A tyrosine on one strand of Stage V sporulation protein G, from Clostridia, offered both its ring and its backbone to a 70-residue helical minibinder. Every structure and binding outcome described here came from computed models of the two proteins, and none was measured.

Target sequence: MATLDIRITSMYPPGSQGGTRAYASATIDGCFAVRGIKVVEGGKDGLFVSMPSRKNQDGYKEVCFPVTAEFREQLYSGVLNAYHQALTMAQAPAAPQQAAPEQEATGQQMAGM

Starting binder: SMSVLDQIRKLAKKMPGSVADEAKRLLRESSREGQRRTIAMFRGFANEYGDKELQRRVDELQRALEREEQ

Predicted structure:
Amino acid sequence: MATLDIRITSMYPPGSQGGTRAYASATIDGCFAVRGIKVVEGGKDGLFVSMPSRKNQDGYKEVCFPVTAEFREQLYSGVLNAYHQALTMAQAPAAPQQAAPEQEATGQQMAGM
Amino acid sequence: SMSVLDQIRKLAKKMPGSVADEAKRLLRESSREGQRRTIAMFRGFANEYGDKELQRRVDELQRALEREEQ
């Protein structure tokens, strides 16, 4: 239903970043952006999508998340599909390895921000 | 004592809604494979956030599952 523009903003070899395989951003309907979406080891098919979350006294709470099943599937499968496409491109022989990783430090961490 | 399945469900309550919902799906049949995948998912989350306490809780779950499997 919604128009999604999903970008993989960084990728990591398995195990090199504490289980995180990638960071992603999503722009929804061209008008709302979410950063800090992650592809993480250990999900249903070996990977899962983690929405930005904050820890409080009682555990972790997502700061944003899909509220309909349709959008949840659209967003999560879209992120995973984007990750797999990016992974395939990164495995191509001689592919430039992001010669200019000058992108904004969007990986501003989790750092409980 | 509580079963590992019950312990996993208890920990799921500390996870974000999307992660908890996925755990429910993985645990629908109460299979060992579902339990392993759920623990692995919790480990991925704990590692993502660098949460040492949660990592330790996940390690304890993994060991408990291994004991039940023997």

That tyrosine, the target's Y60, lay against the binder's P16, F45 and Y49, while the target's F48 met the binder's V19 and M41. The starting binder served as the first lead, and all substitutions were in the binder.

The first variant combined V19L, in helix 2 against the target's F48, with R57E, at a helix 4 position without steady target contact. The pair greatly helped predicted binding and became the current lead. L19 still rested on F48, and the binder's S18 gained contacts with the target's F48 and S50. Leucine probably filled the space better, although R57E may have contributed.

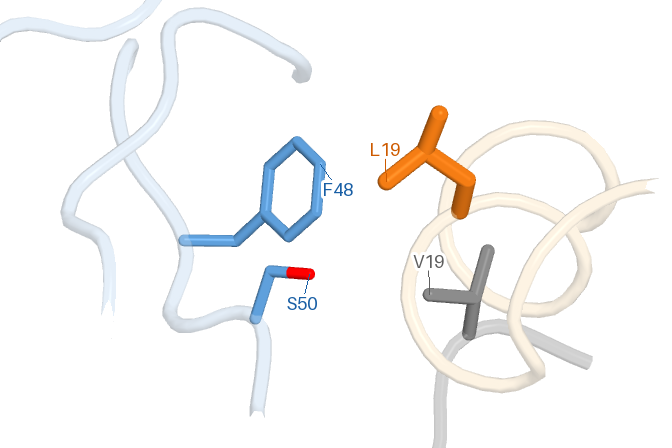
V19L near the target's F48 and S50, with the old side chain gray, the new one orange and target residues blue. Each close-up shows one of several predicted models, with close polar atoms joined by dashes; some don't hold up in repeat predictions, and the text doesn't count them.

Next came G17T and L26N in helix 2, where G17 grazed the target's E62 and L26 leaned on its G43. Together they strengthened the modelled interaction and were kept. T17 still only brushed E62, but N26 hydrogen-bonded to the target backbone at G42 and K44. An amide plausibly suited this glycine-rich stretch, where backbone is easy to reach.

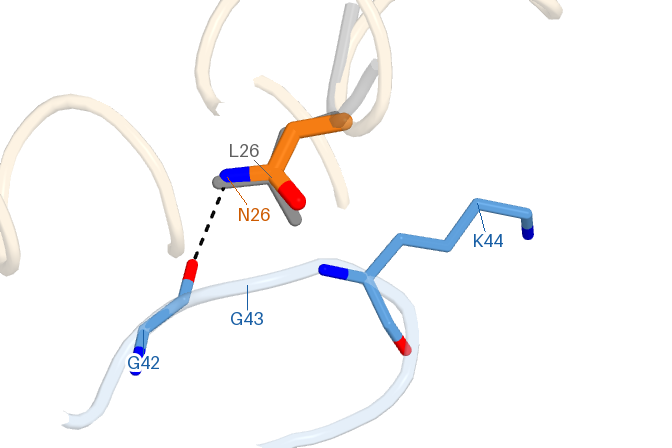
L26N beside the target's G42, G43 and K44.

T17S then changed only the threonine that brushed the target's E62. The binder bearing it was predicted to stick better than the current lead, and replaced it. S17 formed a hydrogen bond with E62, perhaps because its hydroxyl could orient more freely without threonine's methyl group.

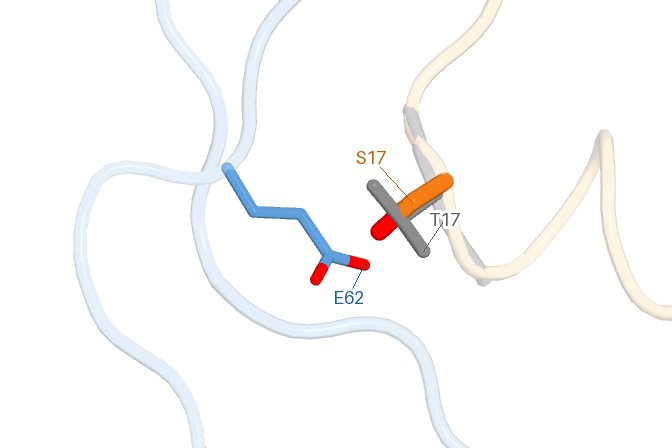
T17S beside the target's E62.

R37L and E48M altered helix 3. R37 had touched the target's G42, while E48 had met its Q17, hydrogen-bonded to T20 and Y23, and formed a salt bridge with K38. The pair badly hurt predicted binding. The binder shifted, L37 lost contact, and M48 settled against the target's K38, V40 and S50. Nonpolar packing apparently could not replace what the charged residues had supplied.

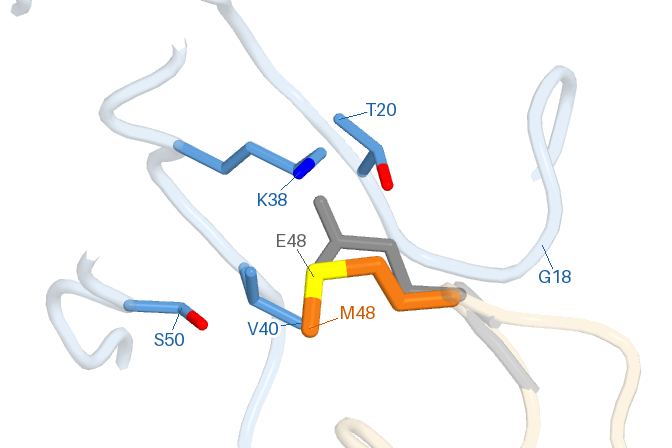
E48M near the target's G18, T20, K38, V40 and S50, with the old binder laid onto the new pose.

Another variant joined K14R, at a loop residue bonded backbone to backbone with the target's Y60, to M41R, at a helix 3 residue resting on its G42 and F48. These sharply weakened the computed interaction. The backbone bond survived, but the pose moved and R41 kept only F48. A charge in methionine's nonpolar niche was a plausible cause, though neither substitution was tested alone.

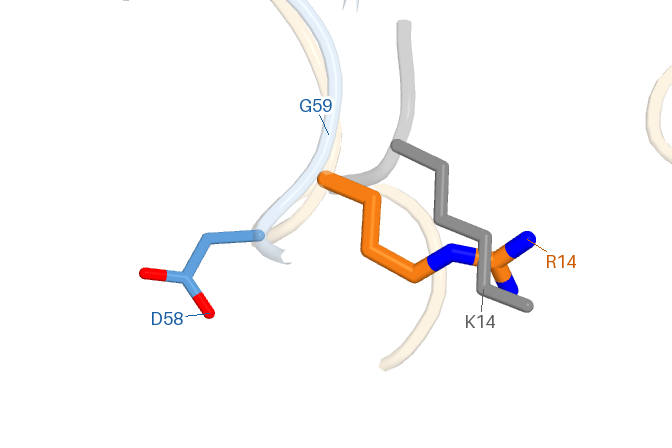
K14R beside the target's D58 and G59.

R25Y replaced a helix 2 arginine that lay against the target's K44. This binder was expected to stick far worse than the current lead. Y25 made no lasting contact, and the binder's P16 and S18 came away from the target's S53 and S50, respectively. A rigid ring may have been unable to follow K44 as the flexible arginine had.

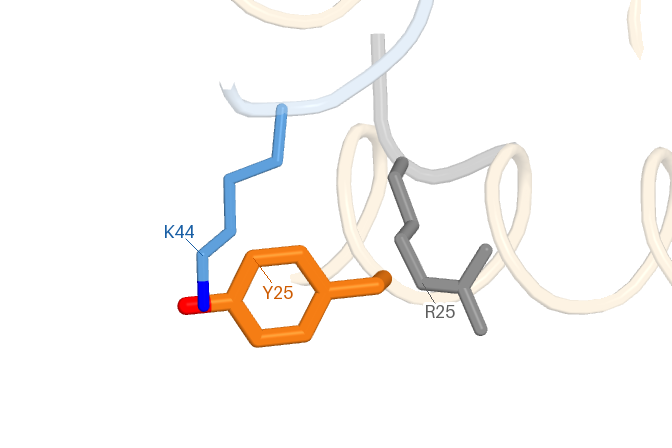
R25Y beside the target's K44.

R25E changed the same arginine, together with Y49L in helix 3, where the tyrosine had hydrogen-bonded to the target's K38 and touched its Y60. Predicted binding suffered greatly. E25 scarcely reached the target's K44 despite their opposite charges, and L49 kept Y60 but lost the K38 bond. Either loss could have mattered.

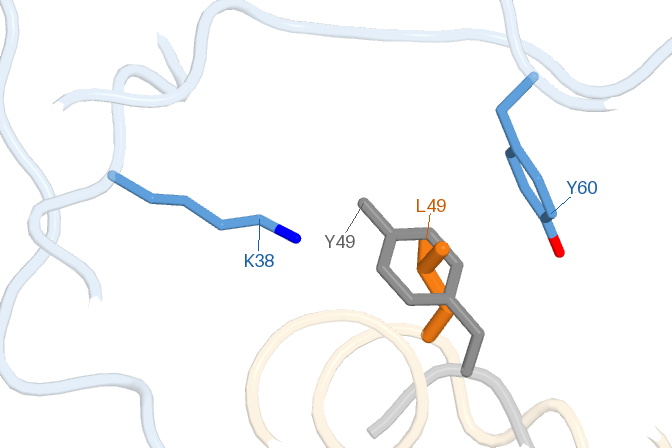
Y49L near the target's K38 and Y60.

S18L and N26H came next. S18 had lain against the target's F48 and hydrogen-bonded to its S50 and E62, while N26 had held its backbone at G42 and K44. The modelled interaction became much weaker. In a shifted pose, L18 met the target's E62, F65 and R72, and H26 had no steady partner. Both positions seemed to need compact polar groups.

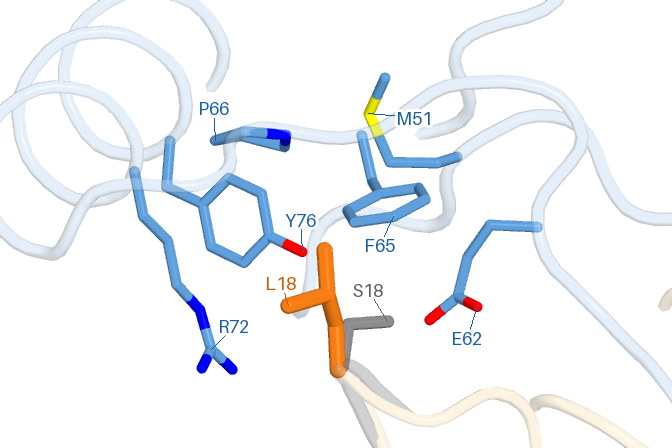
S18L near the target's M51, E62, F65, P66, R72 and Y76, with the old binder laid onto the new pose.

P16S replaced a loop proline nestled among the target's S53, Y60 and E62, and F45Y added a hydroxyl to a helix 3 ring touching Y60. The resulting binder was predicted to hold far less well than the current lead. Both new residues touched Y60, and S16 added a backbone bond to it, but S53 and E62 were no longer within its contacts. Proline's shape and stiffness may have been worth more than that bond.

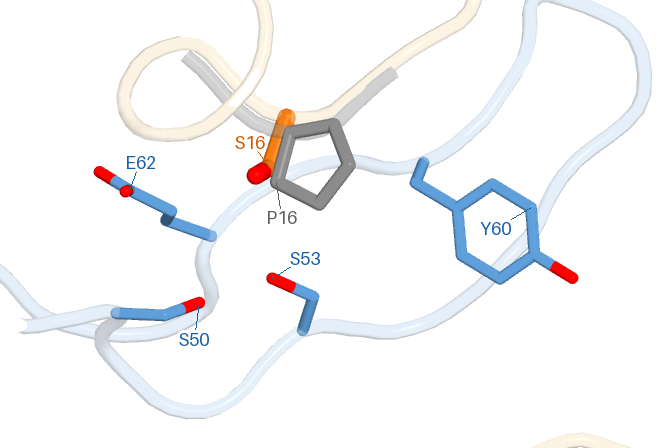
P16S near the target's S50, S53, Y60 and E62.

N26S shortened the side chain that bonded to the target's backbone at G42 and K44. On its own, it severely hurt computed binding. S26 found no steady contact, suggesting that polarity was insufficient without asparagine's reach and two-ended amide.

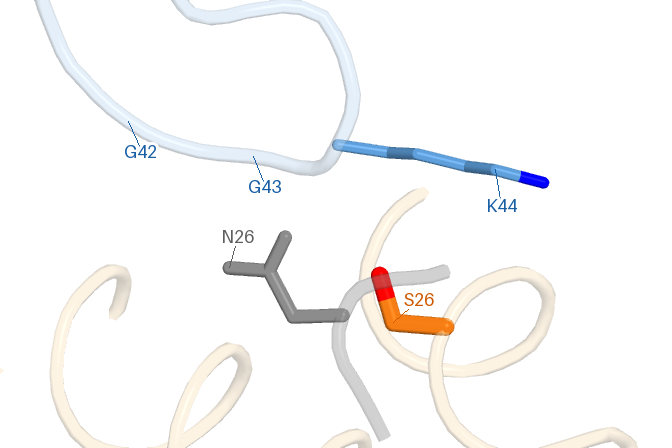
N26S beside the target's G42, G43 and K44.

E48Q neutralized the salt-bridge partner of the target's K38, while L54F enlarged a helix 4 residue touching its Y60. The pair greatly weakened the predicted interaction. Q48 hydrogen-bonded to the target's G18, K38 and S50 instead of T20 and Y23, and F54 left Y60. As with E48M, the lost charge was a likely factor, but a second substitution again clouded the reading.

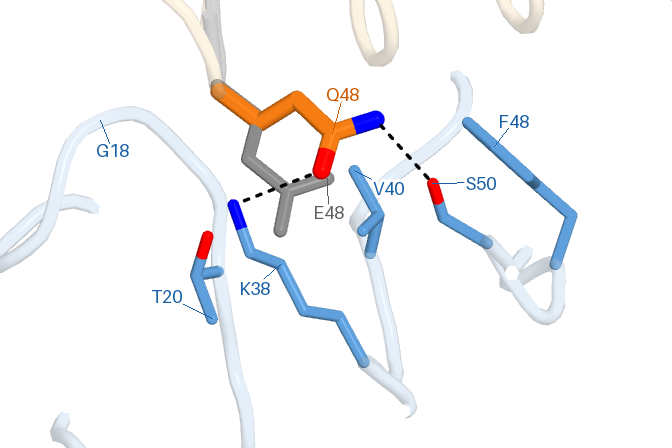
E48Q near the target's G18, T20, K38, V40, F48 and S50, with the old binder laid onto the new pose.

L19V restored valine against the target's F48, alongside F45Y at the ring touching its Y60. This binder was expected to stick worse than the current lead. V19 kept F48, while Y45 traded Y60 for the target's V40 and a hydrogen bond to S50. Poorer packing on either aromatic residue could have explained the decline.

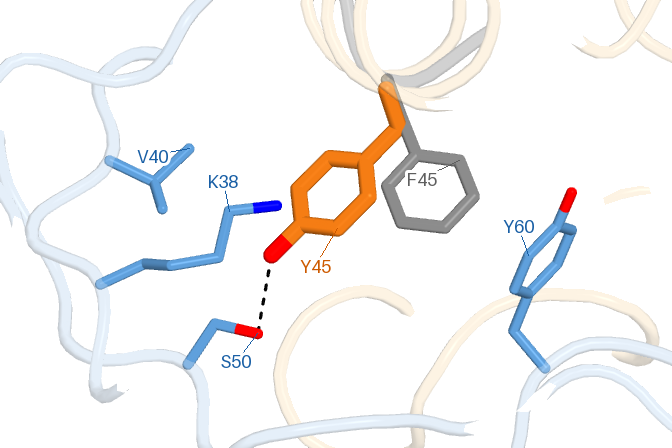
F45Y near the target's K38, V40, S50 and Y60.

M41A trimmed the methionine on the target's G42 and F48, and D51W replaced a loop aspartate that formed a salt bridge with its K55 and a hydrogen bond with Y60. Predicted binding fell steeply. The model could not place this binder reliably, so no new contacts could be read. Removing two anchors at once may have been responsible.

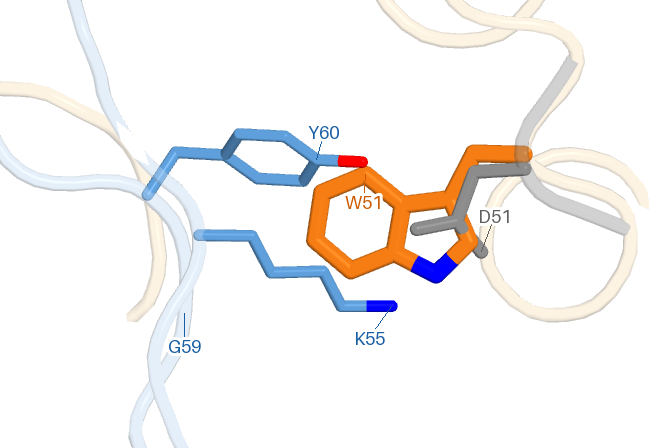
D51W near the target's K55, G59 and Y60, with the variant laid onto the earlier design's pose.

L19V, at the contact with the target's F48, was also paired with R37E, which reversed the charge of the residue on its G42. The computed interaction weakened greatly. V19 stayed on F48, E37 moved to the target's G43, and the binder's S18 lost the target's S50. The drop exceeded that of the other L19V variant, which hinted at a role for R37 without isolating it.

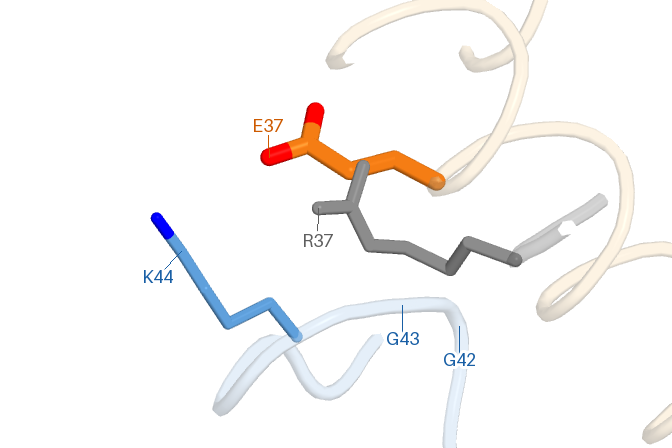
R37E beside the target's G42, G43 and K44.

N26L returned the original leucine to the position bonded to the target's G42 and K44 backbone. The binder bearing it was predicted to stick far worse than the current lead. L26 merely grazed K44, and the binder's E22 and R37 lost contacts along the same stretch. Asparagine's hydrogen bonds probably steadied these neighbors too.

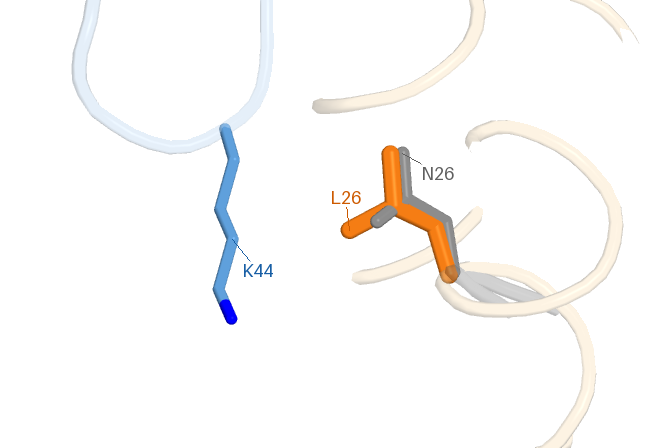
N26L beside the target's K44, with the old binder laid onto the new pose.

K14M changed the residue whose backbone paired with the target's Y60, and Y49E replaced the tyrosine touching its K38 and Y60. The pair helped predicted binding and was carried forward. M14 kept the backbone bond and added packing on the target's D58 and G59, while E49 retained Y60 but not the K38 bond. The added packing, or extra negative charge near the target's lysines, may have helped. Losing the K38 bond was evidently tolerable here.

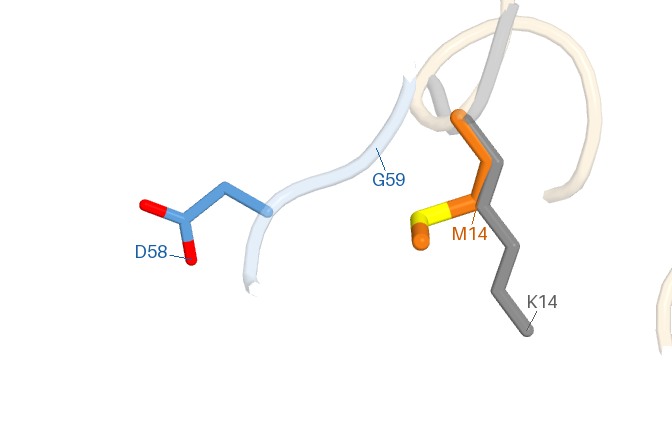
K14M beside the target's D58 and G59.

This variant was the best overall, with predicted binding far better than at the start. It carried K14M, G17S, V19L, L26N, Y49E and R57E.

Final binder: SMSVLDQIRKLAKMMPSSLADEAKRNLRESSREGQRRTIAMFRGFANEEGDKELQREVDELQRALEREEQ

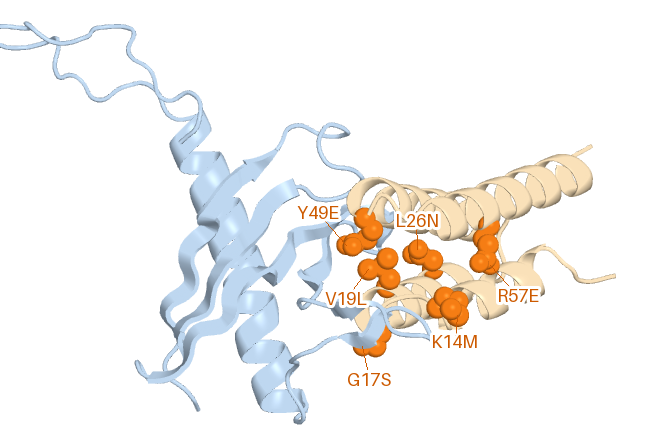
The final complex, with the target pale blue, the binder pale orange and side chains that differ from the start as orange spheres.

The predictions favored a binder that covered the target's two central aromatic residues, with L19 and M41 on F48, and P16 and F45 on Y60. Binder position 14 bonded to Y60 through its backbone with every side chain tried, and methionine there did best when accompanied by glutamate at 49.

Around that packing, the models preferred precisely sized polar groups. The clearest cases, each isolated by single substitutions, were serine at 17 for the target's E62, asparagine at 26 for its G42 and K44 backbone, and arginine over tyrosine at 25 along K44. Paired substitutions gave less direct support to serine at 18 for the target's S50 and E62, arginine at 37 on its G42, and acidic residues at 48 and 51 facing its K38 and K55. The predictions argued against bulk at 18, a charge at 41, a neutral residue at 48, and leucine, serine or histidine at 26.